A tryptophan sits in a loop of ribosomal RNA large subunit methyltransferase H from a Rhodobiaceae bacterium, beside a helix carrying both greasy and charged side chains. This surface is the target of a 66-residue helical minibinder. All the structures and binding outcomes here come from a predictive model, and none is measured.

Target: MVIKIIYIGNTKNNLNGIYQDYTSRIKNIKKTIGLKDIIFKEIKNSNKKNIREIKEEESIKLLNQRTNESLNILLDRKGKKIDSIKFSNLFYEQSLINKNINFFIGGSNGLKEEYHKDFDKIISFGDLTWPHKMFKIMLLEQIYRSITIINKHPYHK

Starting binder: MSAEEFRELVRRYVEDPEIRQILLWLYSRDPDDPEALKHLLRILAENYPGEEGEKLRRMLRVLESQ

Predicted starting complex, target first:
Amino acid sequence: MVIKIIYIGNTKNNLNGIYQDYTSRIKNIKKTIGLKDIIFKEIKNSNKKNIREIKEEESIKLLNQRTNESLNILLDRKGKKIDSIKFSNLFYEQSLINKNINFFIGGSNGLKEEYHKDFDKIISFGDLTWPHKMFKIMLLEQIYRSITIINKHPYHK
Amino acid sequence: MSAEEFRELVRRYVEDPEIRQILLWLYSRDPDDPEALKHLLRILAENYPGEEGEKLRRMLRVLESQ
Repeated sequence: MVIKIIYIGNTKNNLNGIYQDYTSRIKNIKKTIGLKDIIFKEIKNSNKKNIREIKEEESIKLLNQRTNESLNILLDRKGKKIDSIKFSNLFYEQSLINKNINFFIGGSNGLKEEYHKDFDKIISFGDLTWPHKMFKIMLLEQIYRSITIINKHPYHK
Repeated sequence: MSAEEFRELVRRYVEDPEIRQILLWLYSRDPDDPEALKHLLRILAENYPGEEGEKLRRMLRVLESQ
């Protein structure tokens, strides 16, 4: 399994050491789901001035990164709320069918809602708006936790 | 630990308001299993310099002592 995290934004911040530490820790515990790699892909924000045009351009940029051999998941406040156990089952189920996972994170204005249907799933981590630098930490921790839940409570025990 | 007790730890030991919100969010997702909170605190304490990192290490020690 390869996990790709595709996001609209700029990563110039003091948190890159944290992202690398998480990636290293996740790779060290990956044995139950056959995880091969975690890949970050940054897509630049739209240069448009109108919010409608920003949302349109950023939506299309993310949609162009979908792949047929992956589960394509949009992370958005308007998505379904999901607890840690249900989130972990997502990785377990994809590992059983040897599929990859692509996570998509929109810009600060979000995506045009009409494009939500073009993702396989839309998931929410809650109603709060998060800075992208912090949302990446939340996602990485949930990935790590999902693997630890699977390792602790495997269905084959 | 109760939600009120956890909010008090966060208020006492965490200065960055964005970090406070992540910790409160992690607690709310899995209040009966603090392993995600401890894991994040370890990573933050290793990556934050000076007094802020030391406060995060103190909070981690409090959670580990339960």

The binder's second helix lies along that tryptophan, W130, and the target's M134 and M138. Its third helix meets the target's I18, D21, Y22 and R25, and the loop between the two reaches the target's R145. Each mutant is built on the working design, the best so far, and compared with it.

What does E18->R do in the binder's second helix? The mutant is less likely to bind, by the model. Both side chains lie against the target's P131 and M134, but glutamate forms a salt bridge with its K133, while arginine puts a positive charge beside that lysine. Repulsion is the likely cost.

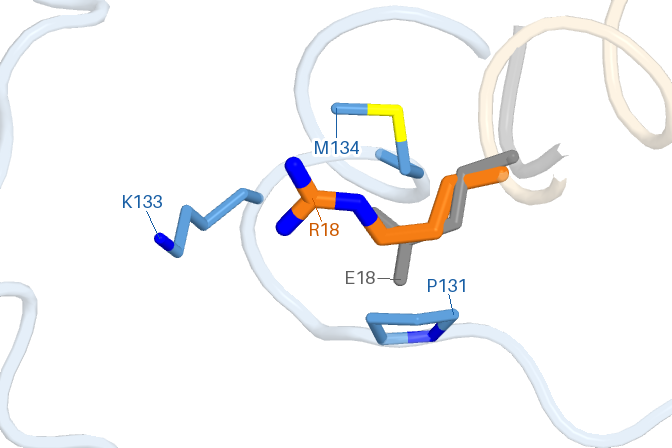
E18->R near the target's P131, K133 and M134, with the old side chain gray, the new one orange and target residues blue. In every panel, a dashed line is a polar contact in that particular model; a bond that most other predictions lack is treated as absent in the text.

How does N47->H fare in the third helix? By the model, binding becomes more likely. Asparagine touches only the target's I18. Histidine keeps that contact, reaches G17 and hydrogen-bonds to D21, so a ring offering both surface and a polar group seems to suit this spot. H47 joins the working design.

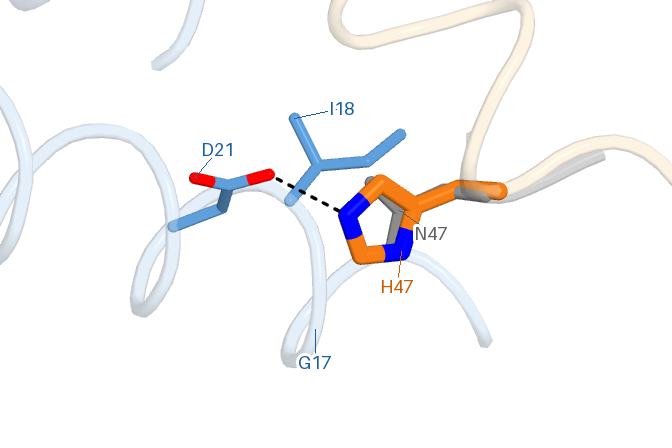
N47->H with the target's G17, I18 and D21.

What about D30->V, in the loop between those helices? This mutant is far less likely to bind, and the model cannot settle on a placement for it. Aspartate hydrogen-bonds to the target's S84 and pairs with its R145. Valine can do neither, which suggests the loop is an important polar anchor.

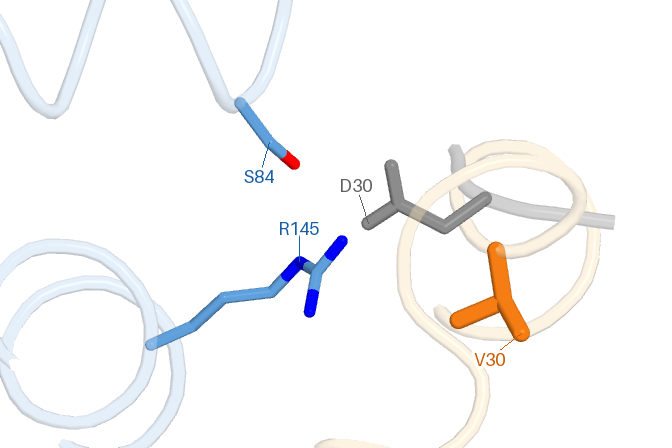
D30->V, overlaid on the earlier design's pose, with the target's S84 and R145.

Does I22->L matter in the second helix? It does: the model rates the mutant more likely to bind. Isoleucine touches the target's W130, M134 and M138, whereas leucine rests on I137 and M138. Shifting the side chain's branch may improve the fit, though the contacts alone don't explain the gain. L22 is carried forward.

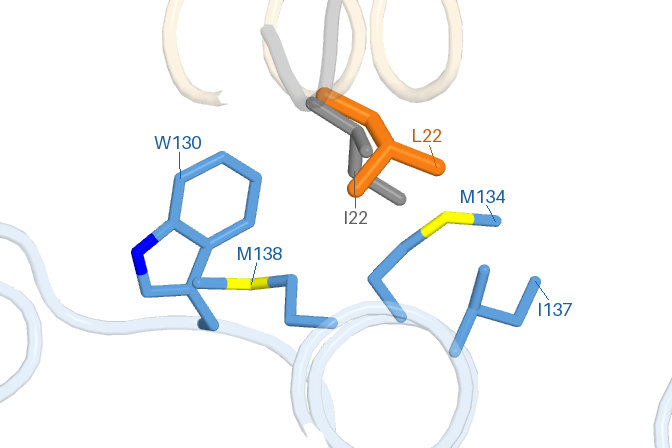
I22->L among the target's W130, M134, I137 and M138.

What comes of Y48->F, just past the third helix? The predicted chance of binding stays about the same. Tyrosine only grazes the target's L15 and I18, and phenylalanine makes no lasting contact. The binder's H47 also loses its hydrogen bond to the target's D21, at no evident cost. Y48 stays.

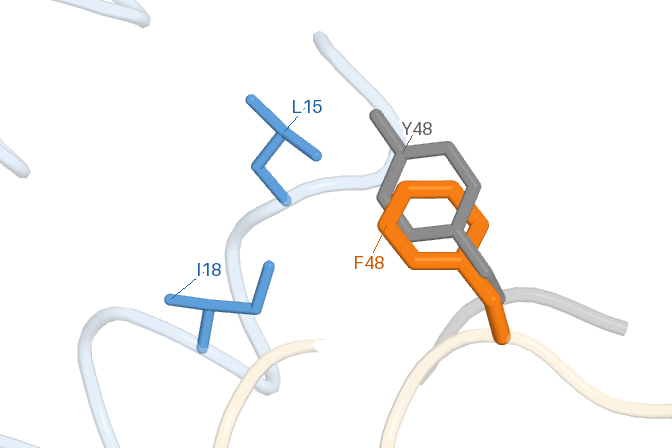
Y48->F near the target's L15 and I18.

What happens with L26->R + E46->K, one edit in each helix? The pair is more likely to bind, by the model. Arginine keeps leucine's contact with the target's E141 and adds a salt bridge to it. Lysine turns a like-charge encounter with the target's D21 into another salt bridge.

These pairings plausibly outweigh the drawbacks: R26 sits near the target's positive R145, K46 sits near its R25, and the binder's H39 loses a hydrogen bond to E141. Neither edit can take the credit alone, and both enter the working design.

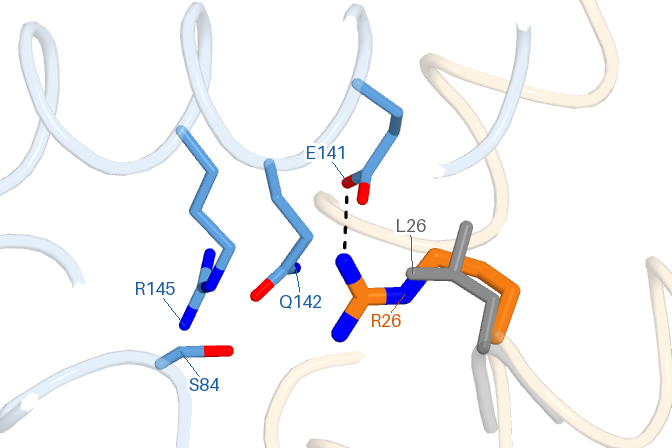
L26->R with the target's S84, E141, Q142 and R145.

How does the second helix take Q21->R? The model finds binding about as likely as before. Like glutamine, arginine leans on the target's W130, and it also reaches L128 and hydrogen-bonds to the backbone of T129. The extra contacts bring no clear benefit, so Q21 remains.

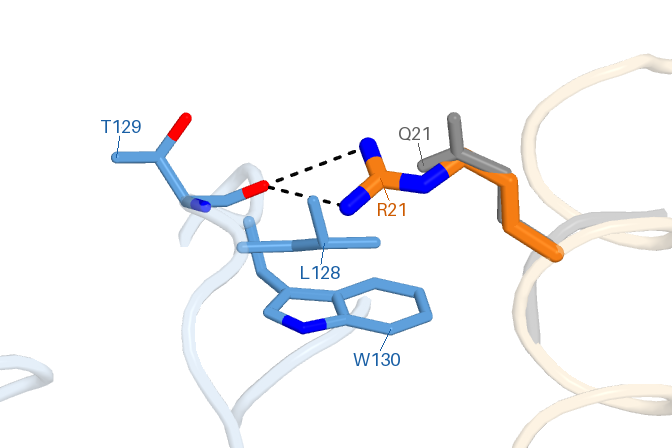
Q21->R beside the target's L128, T129 and W130.

And I43->T, in the third helix? Predicted binding is essentially unchanged. Isoleucine spans the target's I18, D21, Y22 and R25, while the smaller threonine keeps just D21 and Y22. A new hydrogen bond from the binder's H39 to the target's R25 may compensate. The working design keeps I43.

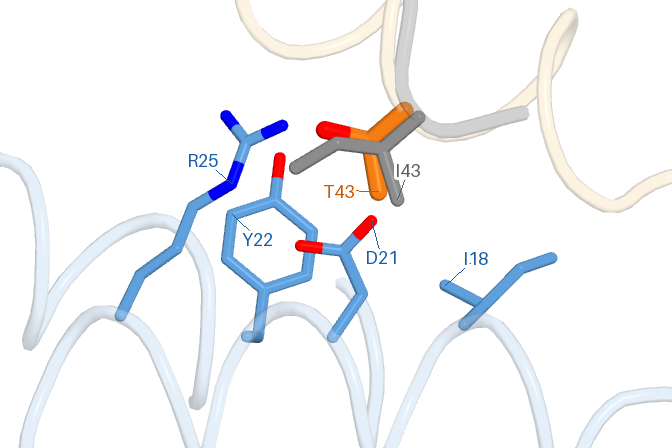
I43->T facing the target's I18, D21, Y22 and R25.

Where does E18->W + Y48->R lead? To a mutant about equally likely to bind, by the model. Tryptophan gives up the salt bridge with the target's K133 but adds W130 to its contacts with P131 and M134. Arginine trades tyrosine's hold on the target's L15 for light brushes with N14, L15 and I18. Gains and losses may cancel, and neither edit is kept.

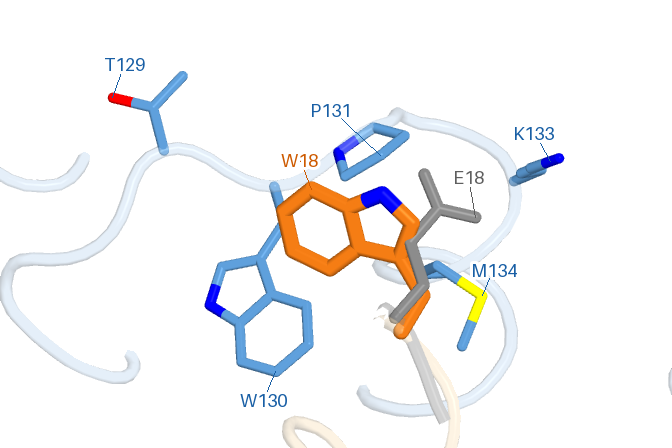
E18->W with the target's T129, W130, P131, K133 and M134.

What is the effect of L22->D? Binding becomes far less likely, with the model unable to place the binder reliably. Leucine lies against the target's nonpolar I137 and M138. Burying a carboxylate there would mean stripping away its water without supplying a partner, the probable reason for so large a drop.

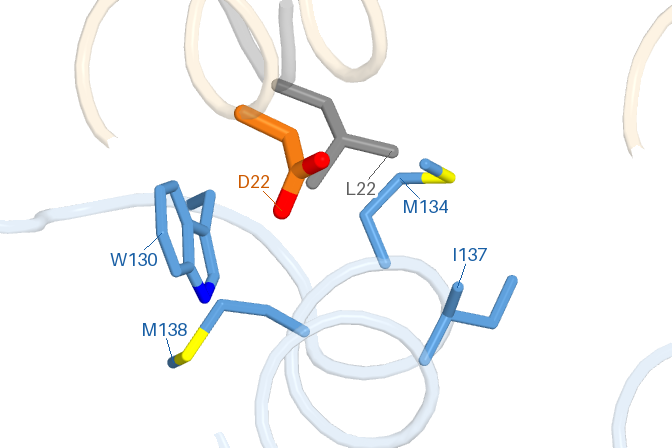
L22->D amid the target's W130, M134, I137 and M138.

How about E18->D? The modelled likelihood of binding hardly moves. The shorter acid still touches the target's M134 but loses P131 and the salt bridge to K133. That bridge appears dispensable, so arginine's earlier trouble here probably comes from its positive charge. E18 stays.

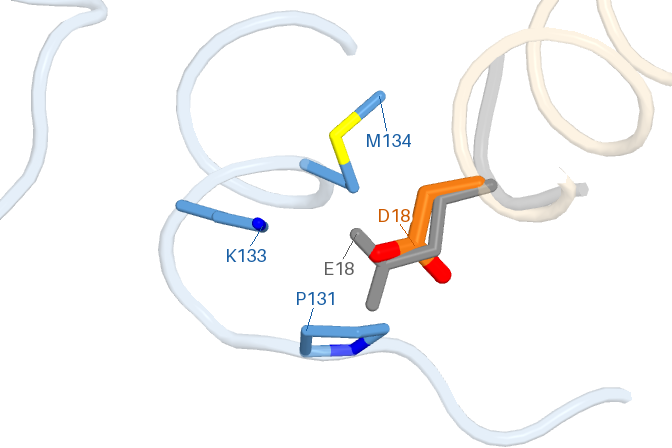
E18->D near the target's P131, K133 and M134.

What does Q21->D change? Very little: the mutant is about as likely to bind, by the model. Aspartate rests against the target's W130 just as glutamine does. With either charge tolerated, this binder position seems to ask little of its side chain. The edit is not adopted.

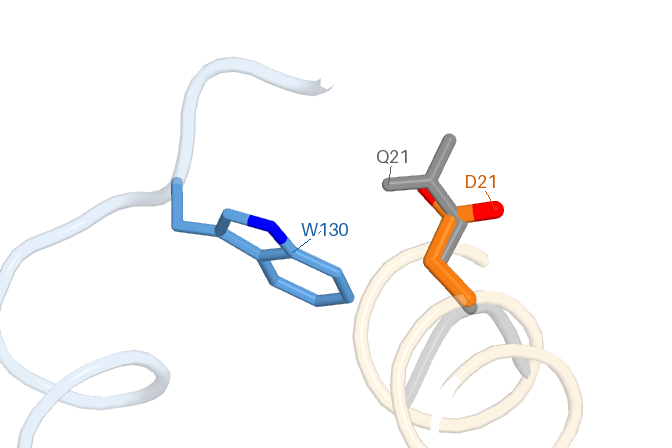
Q21->D beside the target's W130.

What follows from W25->V in the second helix? The model judges the mutant less likely to bind. The binder's tryptophan hydrogen-bonds to the backbone of the target's F125 and nestles among F125, W130, M138 and Q142. Valine reaches only L128 and W130. Neighbouring binder residues shift their contacts, but apparently cannot replace the ring's bulk and hydrogen bond.

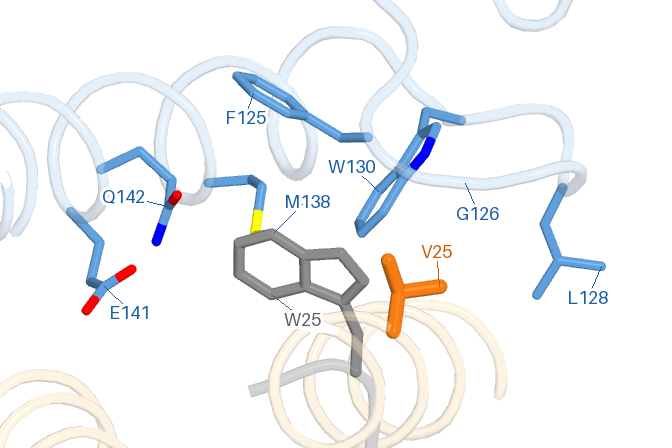
W25->V with the target's F125, G126, L128, W130, M138, E141 and Q142.

How do E18->D + S28->A fare together? Binding is predicted to be no more or less likely, roughly speaking. This time aspartate does bridge to the target's K133 while touching M134, again suggesting that the bridge counts for little. Neither serine nor alanine at binder position 28 makes a stable contact with the target. Both edits are left behind.

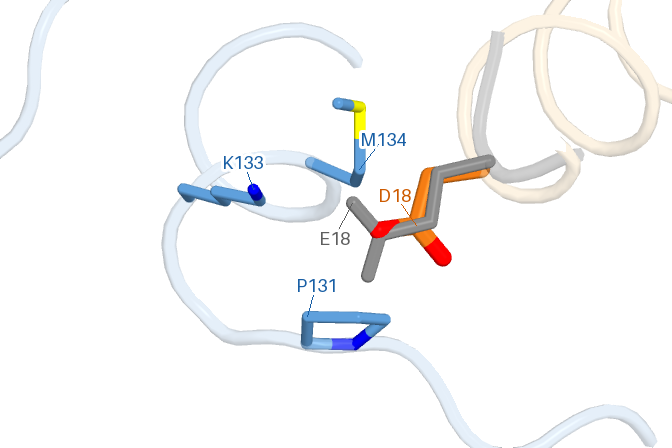
E18->D alongside the target's P131, K133 and M134.

What does H47->Q do to the third helix's contacts? It leaves the mutant less likely to bind, by the model. Glutamine still meets the target's G17 and I18, but loses histidine's contact and hydrogen bond with D21. Since the Y48->F mutant sheds that bond without evident harm, the ring's shape may matter as much as the bond itself.

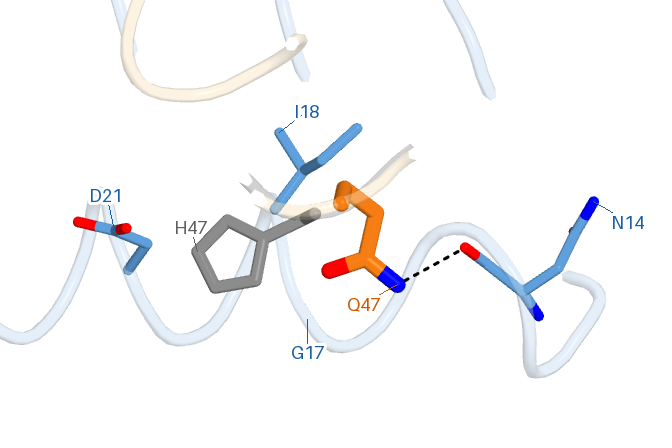
H47->Q with the target's N14, G17, I18 and D21.

What results from L40->F, also in the third helix? The model sees about the same chance of binding. Leucine touches the target's Y22, whereas phenylalanine meets I137 and E141 instead. The larger side chain seems to swap one resting place for another, and L40 is retained.

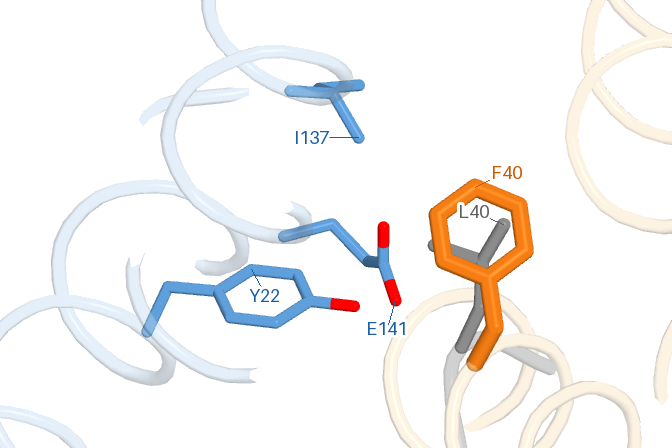
L40->F near the target's Y22, I137 and E141.

How does Q21->M + I43->G turn out? This mutant is less likely to bind, according to the model. Methionine preserves the contact with the target's W130. Glycine only skims the target's I18 and D21 and gives up Y22 and R25, while the binder's H47 loses its hydrogen bond to D21. Glycine also tends to loosen helices, making it the likelier culprit, though neither edit is tested alone.

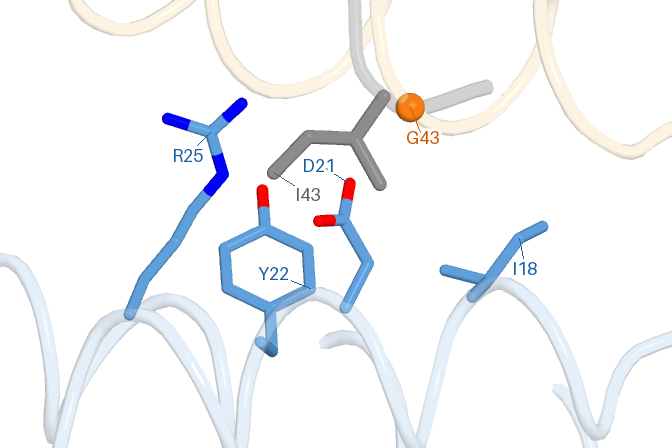
I43->G facing the target's I18, D21, Y22 and R25.

Does K46->R make a difference? Hardly any, in the predicted likelihood of binding. Arginine reproduces lysine's salt bridge with the target's D21 and its closeness to the positive R25. Either basic side chain appears to serve, and K46 stays.

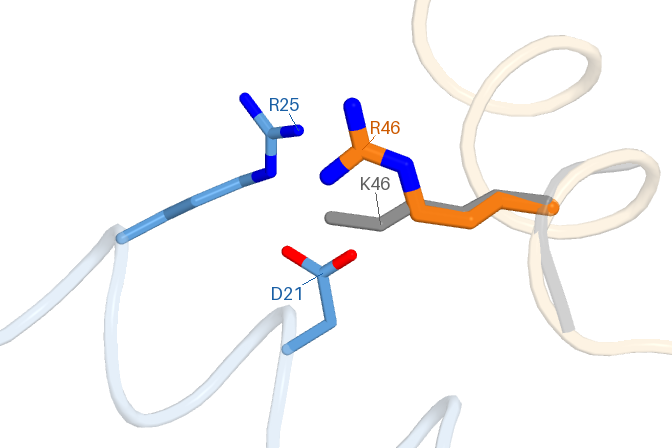
K46->R with the target's D21 and R25.

What about Q21->N + L22->A in the second helix? By the model, the pair makes binding less likely. Asparagine still touches the target's W130. Alanine touches W130 too, but gives up leucine's contacts with I137 and M138. Given how forgiving binder position 21 is, the lost hydrophobic contact is the more plausible cause, although the edits are not separated.

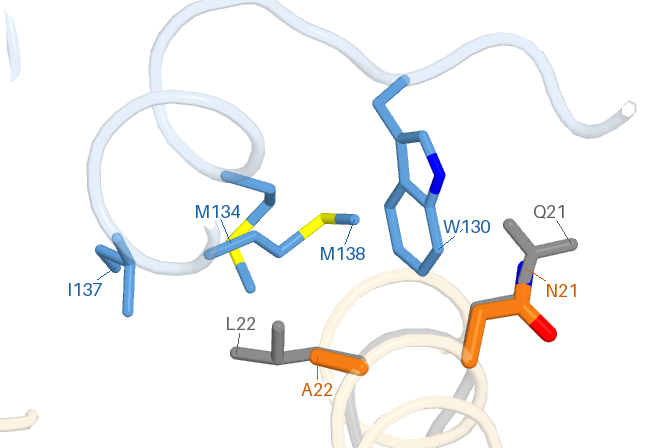
Q21->N + L22->A near the target's W130, M134, I137 and M138.

The best design overall carries I22->L + L26->R + E46->K + N47->H. The model places it confidently on the target and finds it far more likely to bind than the starting binder.

Final binder: MSAEEFRELVRRYVEDPEIRQLLLWRYSRDPDDPEALKHLLRILAKHYPGEEGEKLRRMLRVLESQ

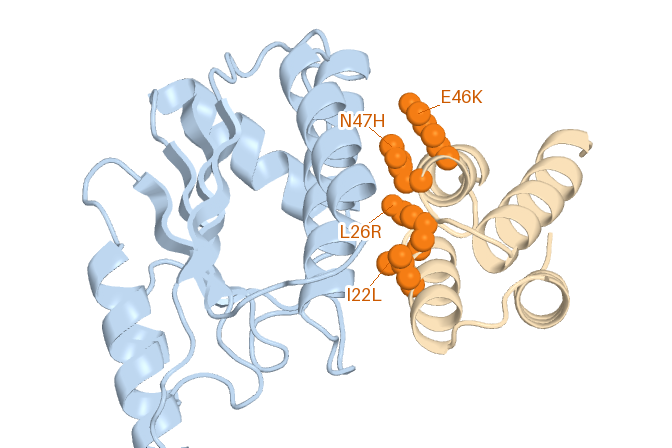
The final complex, with the target pale blue, the binder pale orange and side chains that differ from the start as orange spheres.

So what does this target want? The predictions favor a hydrophobic core in the binder's second helix: leucine at 22 against the target's I137 and M138, and tryptophan at 25 among its F125, W130, M138 and Q142. Around that core, they favor aspartate at binder position 30 for the target's S84 and R145, and histidine at 47 for its G17, I18 and D21. Positive charges at binder positions 26 and 46, facing the target's E141 and D21, are favored as a pair.

Binder positions 21, 40 and 48 look more permissive, and 43 accepts threonine. The predictions argue most strongly against an acid at binder position 22 or valine in place of D30. They also disfavor shrinking W25, glutamine at 47, a positive charge at 18 beside the target's K133 and, less certainly, cutting position 22 down to alanine or 43 to glycine.